Side-chain preferences of a nanobody modelled against a DUF4375 domain-containing protein

The starting design was a nanobody (VHH) of 119 residues that could not be placed with confidence on its target, a DUF4375 domain-containing protein from Tissierellia. The target sequence may represent a single domain of that protein.

Target sequence: MKDIDIEELYWEDWDQLAKDNEVLEKIFSYLKDFEARDIDELANMLKLYNNPSGAFTLEFANIIVDLYRYSKSKFIKALKIVKDESINLVYVFRNQKVFTDEDEELKEILMMEELSEEDKEVAKDFFQMYKNICAS

Starting nanobody: QVQLQESGGGLVQPGGSLRLSCAASGFTFSDFQMTWVRQAPEKGLEWVSTISENGKSSYYKDSVKGRFTVSRDNAKNTLYLQMNSLKPEDAAQYYCARDMPLSFDSDYRGQGTQVTVSS

All structures and outcomes described here were computed, with each verdict resting on a predicted interface and none on an experiment. Residues are numbered sequentially along each chain, not by an antibody scheme. Each variant was compared with the parent sequence, meaning the best design up to that point, and every mutation was in the nanobody.

The series began with M100I in CDR3, where the uncertain placement left the methionine without assignable contacts. This variant was a poorer predicted binder than the parent sequence, and M100 was kept. Isoleucine branches close to the backbone, unlike methionine, but the variant also lacked a reliable pose, so no contact explained the decline.

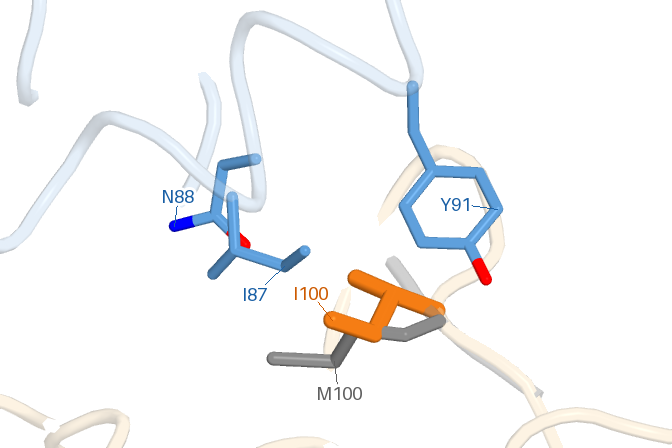
M100I is shown with the old side chain in gray, the new one in orange, and target residues I87, N88 and Y91 in blue. Here and below, any dashes link polar atoms that lie close in one sampled model; a bond that most other predictions lack is treated as absent in the text.

T50V exchanged a hydroxyl for a methyl group in CDR2, again at a residue whose contacts were unknown. The result was a comparable predicted binder, and the parent sequence stood. The valine lay against target I87 and I133, suggesting a hydrophobic site that accepted either of these similarly shaped side chains.

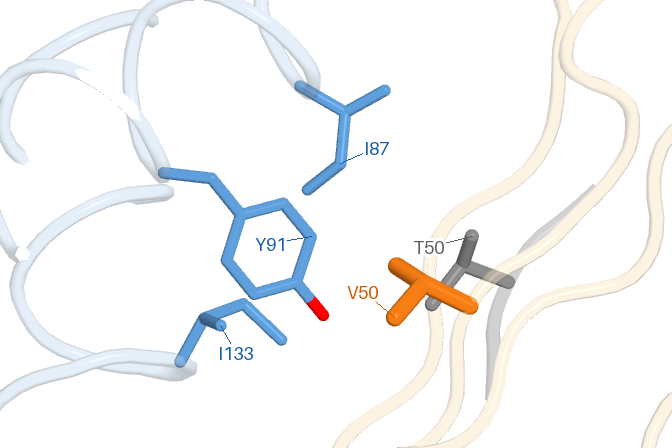
T50V is shown with target I87, Y91 and I133.

In CDR3, P101V replaced a proline that had no established partners on the target. A poorer predicted binder resulted, and the proline stayed. The valine variant could not be positioned reliably either. Proline's restraint on the loop backbone may have mattered, although no contacts were available to support this.

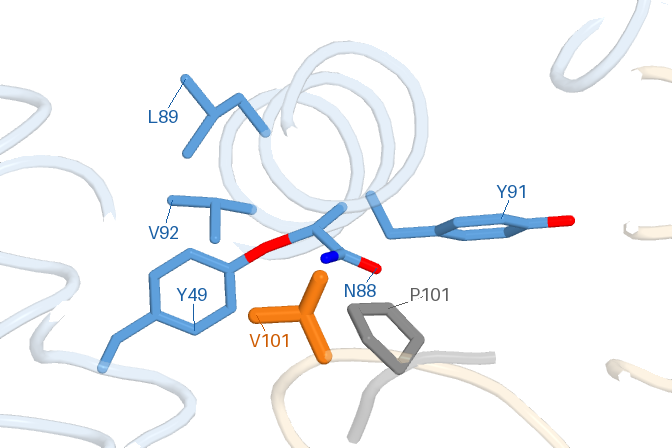
P101V appears beside target Y49, N88, L89, Y91 and V92.

L102R put a long, positively charged side chain in place of the neighbouring CDR3 leucine, whose contacts were likewise undefined. The variant was a better predicted binder and became the parent sequence. The arginine only grazed target Y49 and T57, too little to account for the gain, though its polar tip may have suited this largely polar patch.

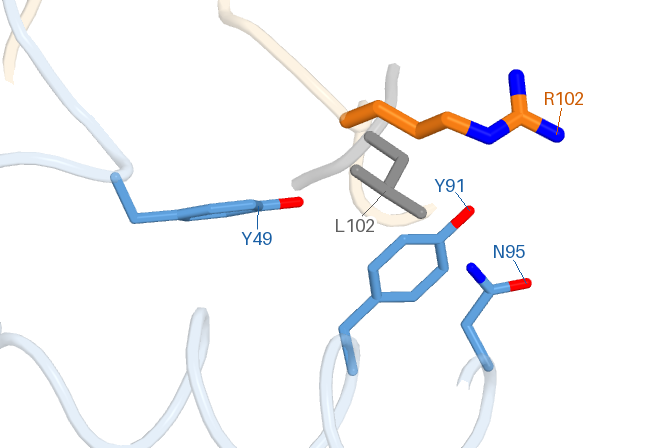
L102R is shown with target Y49, Y91 and N95.

In the new parent sequence, T50 rested against target I87, and T50E lengthened it into an acidic residue. This made a far poorer predicted binder, which was discarded. No dependable pose remained. Since valine had been tolerated here, the likely difficulty was fitting a larger, charged group against a hydrophobic surface.

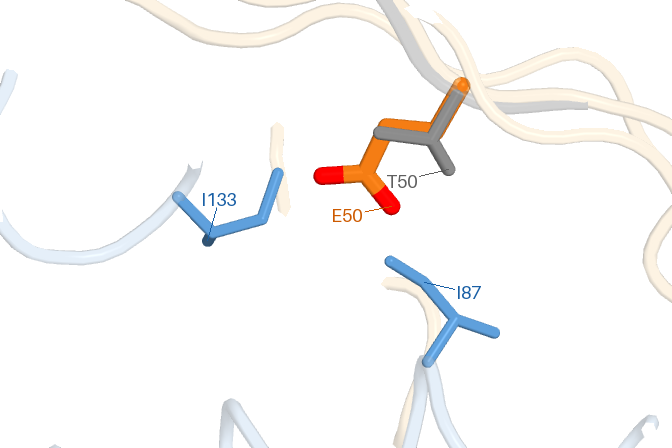
The T50E variant is laid onto the earlier design's pose, with target I87 and I133.

M100F introduced an aromatic ring where the methionine touched target I87, N88 and Y91. The variant was a poorer predicted binder, and methionine was retained. Its placement on the target was uncertain, so the cause was unclear; in this sequence, a rigid ring may have been harder to accommodate than a flexible chain.

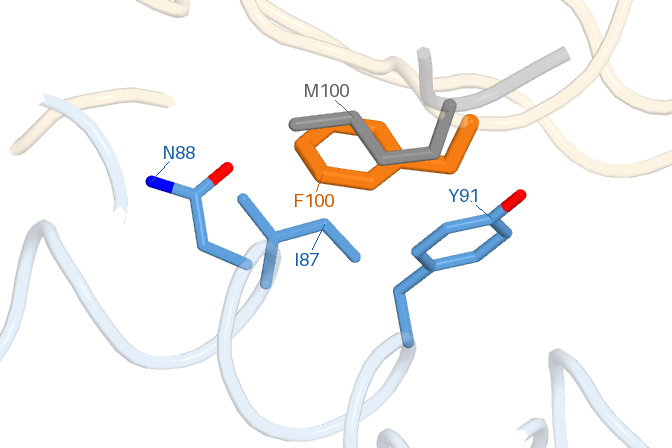
M100F is shown with target I87, N88 and Y91.

R102Y substituted tyrosine for the arginine that lightly brushed target Y49 and T57. The outcome was a much poorer predicted binder, and R102 remained. The nanobody no longer had a well-defined position, which suggested that a neutral ring could not supply the reach or polar interactions of arginine.

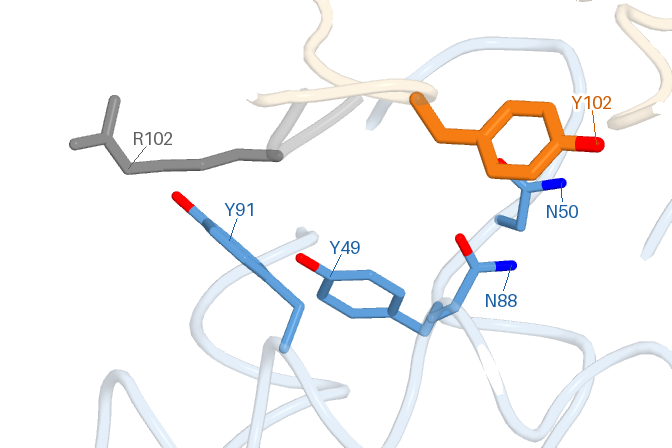
The R102Y variant is laid onto the earlier design's pose, with target Y49, N50, N88 and Y91.

S57Y enlarged a CDR2 serine that sat against target N132. This gave a better predicted binder, and the mutation was carried forward. The tyrosine had the same partner, so the benefit may have come from the broader surface that a ring can offer to an asparagine side chain.

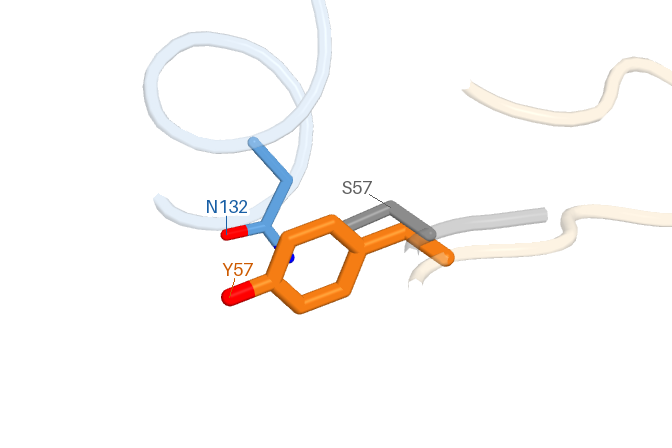
S57Y appears beside target N132.

With Y57 in place, M100F was made again, at a methionine that now contacted target I87 and Y91. It was a poorer predicted binder than the parent sequence and was not adopted. The phenylalanine met I87, N88 and Y91 of the target. These contacts did not explain the loss, and they showed that touching more of the target need not improve a design.

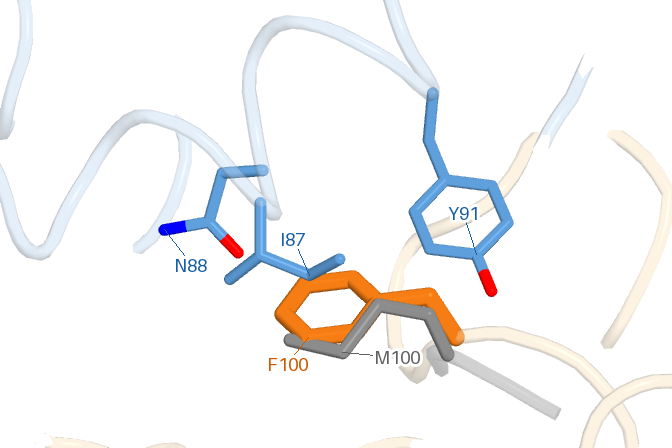
M100F is drawn with target I87, N88 and Y91.

S52T added a methyl group to a CDR2 serine in marginal contact with target I133. The variant proved a better predicted binder and took over as the parent sequence. The threonine made only light contact with target N132 and I133, while a hydrogen bond from nanobody D99 to target Y91 disappeared. The contacts offered no clear explanation, although a small branched residue might have steadied the loop.

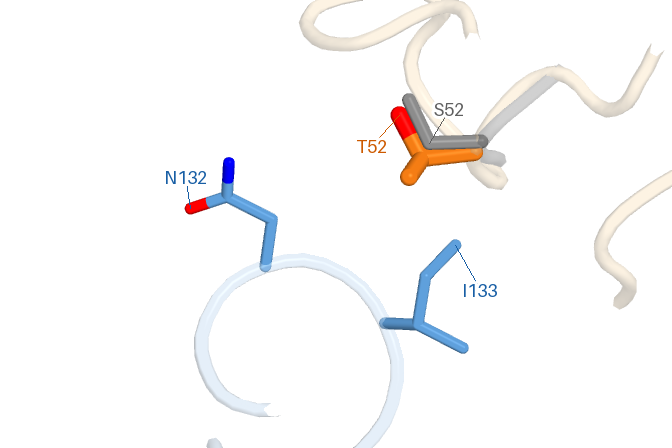
S52T is shown with target N132 and I133.

P101D placed a carboxylate in CDR3, where the proline just reached target N88. The mutation produced a poorer predicted binder and was dropped. The aspartate did form a salt bridge with target R94, but this was evidently not enough. As valine had also fared worse, the conformational restraint of proline seemed the likeliest common factor.

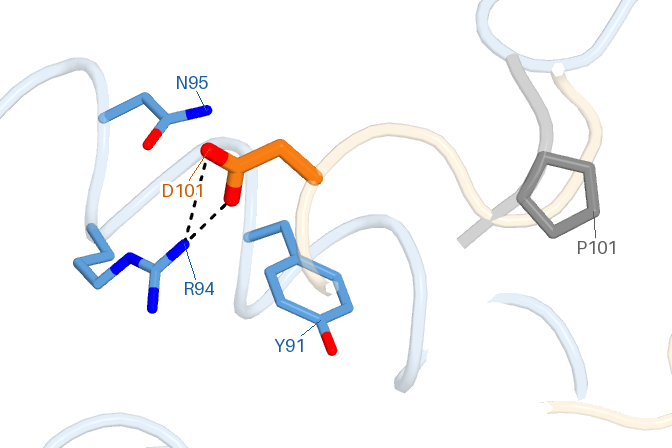
P101D is shown with target Y91, R94 and N95, with the old binder laid onto the new pose.

R102Q shortened and neutralized an arginine that by now lay against target N50 and hydrogen-bonded to it. The arginine also bonded to the backbone of target N51 and, through its own backbone, to target Y49. The glutamine variant was a poorer predicted binder, leaving the parent sequence unchanged. Q102 made a hydrogen bond to Y49 but lost N50 and N51, probably because it lacked the length and the multiple donors of arginine.

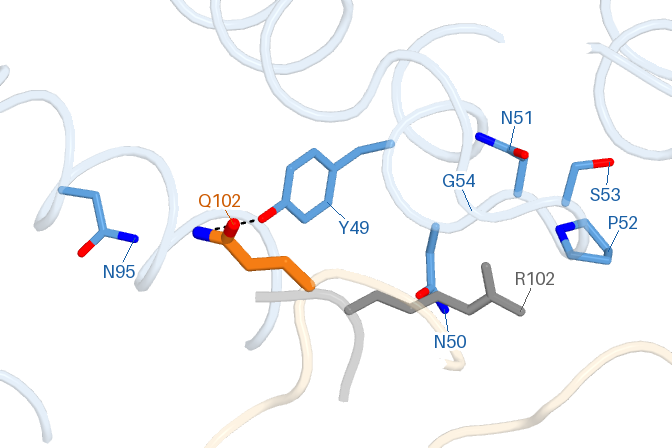
R102Q is shown with target Y49, N50, N51, P52, S53, G54 and N95.

T52H brought an imidazole ring to the position where threonine skimmed target N132 and I133. A far poorer predicted binder emerged, and T52 was kept. The histidine retained only a faint contact with N132. So small a change in contacts hardly explained so large a decline, but the results with serine, threonine and histidine together suggested room for only a small side chain.

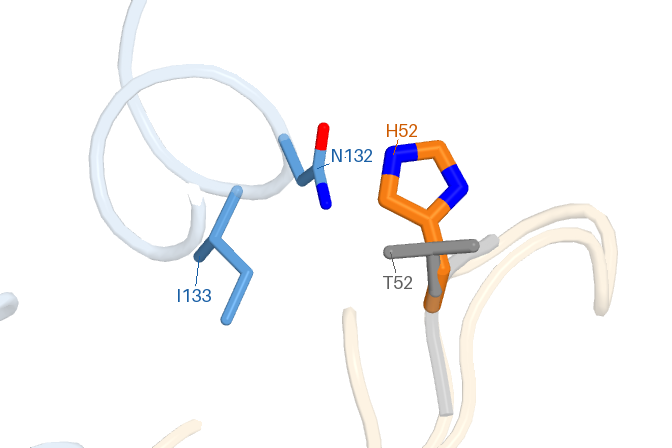
T52H appears beside target N132 and I133.

Y59V replaced a CDR2 tyrosine that nestled against target M129 and I133 and hydrogen-bonded to target N132. The variant was a far poorer predicted binder and was set aside. It could not be placed reliably, presumably because valine was too short to cover the same surface and had no hydroxyl to offer.

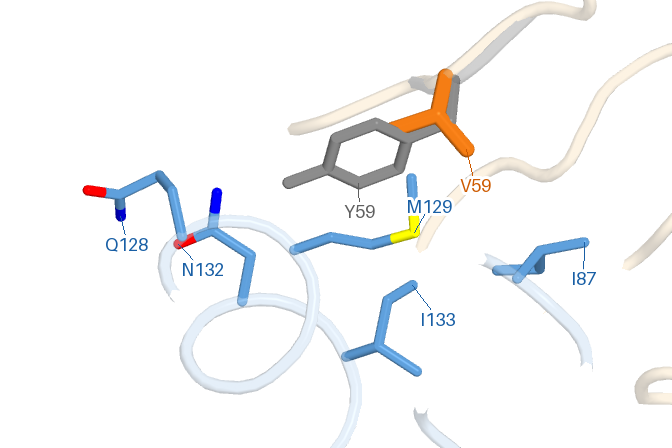
The Y59V variant is laid onto the earlier design's pose, with target I87, Q128, M129, N132 and I133.

Y59I put a somewhat longer aliphatic residue at the same site, facing target M129, N132 and I133. This too was a much poorer predicted binder, and the tyrosine stayed. Again there was no trustworthy pose. Hydrophobicity alone thus appeared insufficient, although neither variant separated the contribution of the ring from that of its hydroxyl.

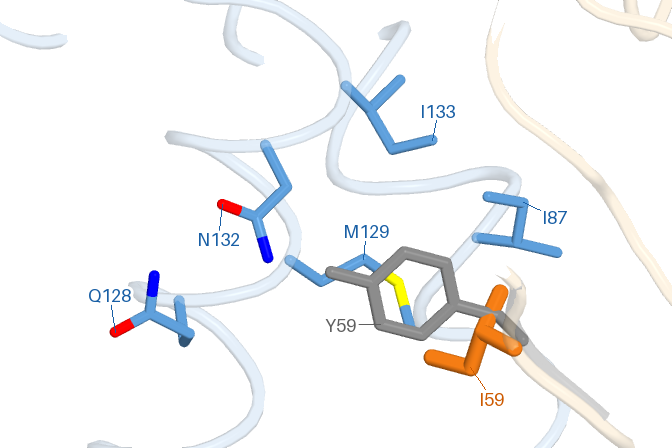
The Y59I variant is superimposed on the earlier design's pose, with target I87, Q128, M129, N132 and I133.

In CDR1, Q33L removed an amide that hydrogen-bonded to target Y91 and to the backbone of target I133, a residue against which the glutamine also rested. The leucine variant was a better predicted binder and became the parent sequence. L33 gave up the hydrogen bonds and leaned on Y91 and I133. Both offer substantial nonpolar surface, and covering it with leucine was probably more favourable than burying an amide, which must shed water to form its bonds.

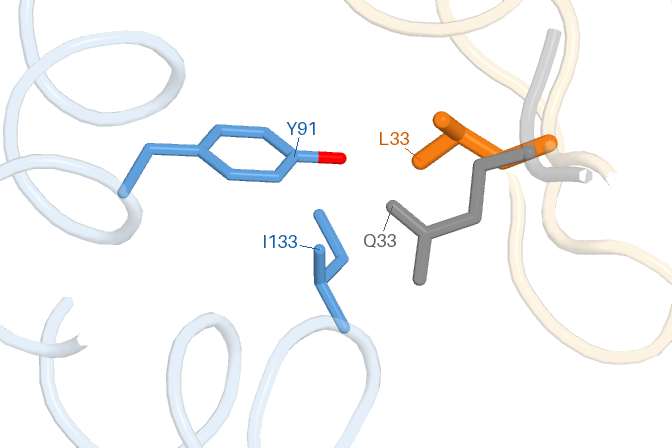
Q33L is shown with target Y91 and I133.

R102W installed a bulky indole where the arginine now contacted target Y49 and T57 and hydrogen-bonded to target N50. The result was a poorer predicted binder, so arginine was retained. The tryptophan spread across target Y49, A61, Y91, V92 and N95 but made no bond to N50. Arginine had now outranked leucine, tyrosine, glutamine and tryptophan, consistent with a preference for a long, charged hydrogen-bond donor.

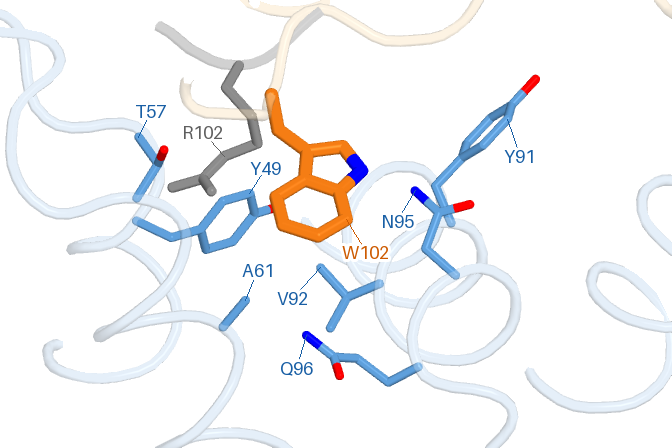
R102W is shown with target Y49, T57, A61, Y91, V92, N95 and Q96, with the old binder laid onto the new pose.

M100F was then made in the parent sequence containing T52 and L33, where the methionine still touched target I87 and Y91. Here the variant was a better predicted binder, and it was kept. The ring contacted I87 and Y91 and extended to target I133. Elsewhere, the backbone of nanobody L45 gained a hydrogen bond to target N50, while nanobody P101 and S103 settled against target I87 and Y91, respectively. L33 shared Y91 and I133 with the ring and may have created a more hospitable hydrophobic setting. However, both S52T and Q33L had entered since the previous M100F variant, so the reversal could not be credited to either alone.

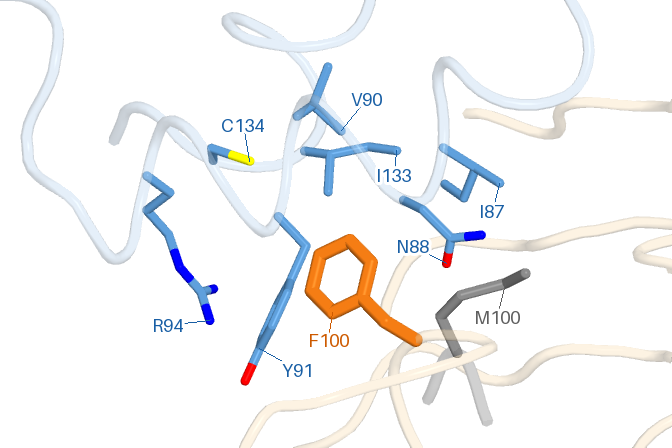
M100F is shown with target I87, N88, V90, Y91, R94, I133 and C134.

This variant was the best design overall. It carried Q33L, S52T, S57Y, M100F and L102R, had a confidently modelled interface, and was a far better predicted binder than the starting nanobody.

Final nanobody: QVQLQESGGGLVQPGGSLRLSCAASGFTFSDFLMTWVRQAPEKGLEWVSTITENGKYSYYKDSVKGRFTVSRDNAKNTLYLQMNSLKPEDAAQYYCARDFPRSFDSDYRGQGTQVTVSS

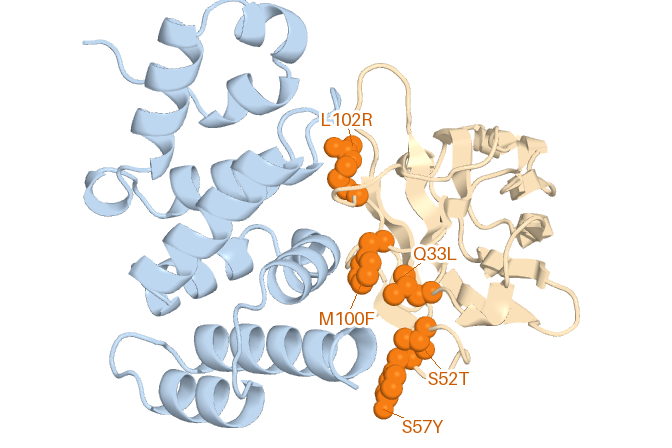
The whole final complex is shown with the target in pale blue, the nanobody in pale orange, and the side chains that differ from the start as orange spheres.

Taken together, the predictions favoured a binder that covered the target's helical surface at I87, Y91 and I133 with nonpolar side chains. In the nanobody, this meant leucine at 33, a small uncharged threonine or valine at 50, and proline at 101. Phenylalanine was preferred at 100 only once L33 and T52 were present, and methionine before that. Around target N132, the preferred CDR2 residues were threonine at 52 and tyrosines at 57 and 59, while the polar edge at target Y49, N50 and N51 was best served by arginine at 102.

Other nanobody positions took part in the final interface but were never varied. F104 lay across target Y49, L58, A61, Y91, V92, N95 and Q96, a setting expected to suit a large hydrophobic residue. In the framework, W47 touched target D84 and I87, and K61 formed a salt bridge with D84. Nanobody D62 bonded to the same aspartate through its backbone, while bringing a like charge close to it.

The predictions weighed most heavily against glutamate at 50, histidine at 52, branched aliphatic residues at 59 and tyrosine at 102. They also disfavoured isoleucine at 100 and the other tested replacements of P101 and R102. An added salt bridge or a wider set of contacts did not ensure a better predicted binder, and the value of a side chain could depend on the rest of the sequence.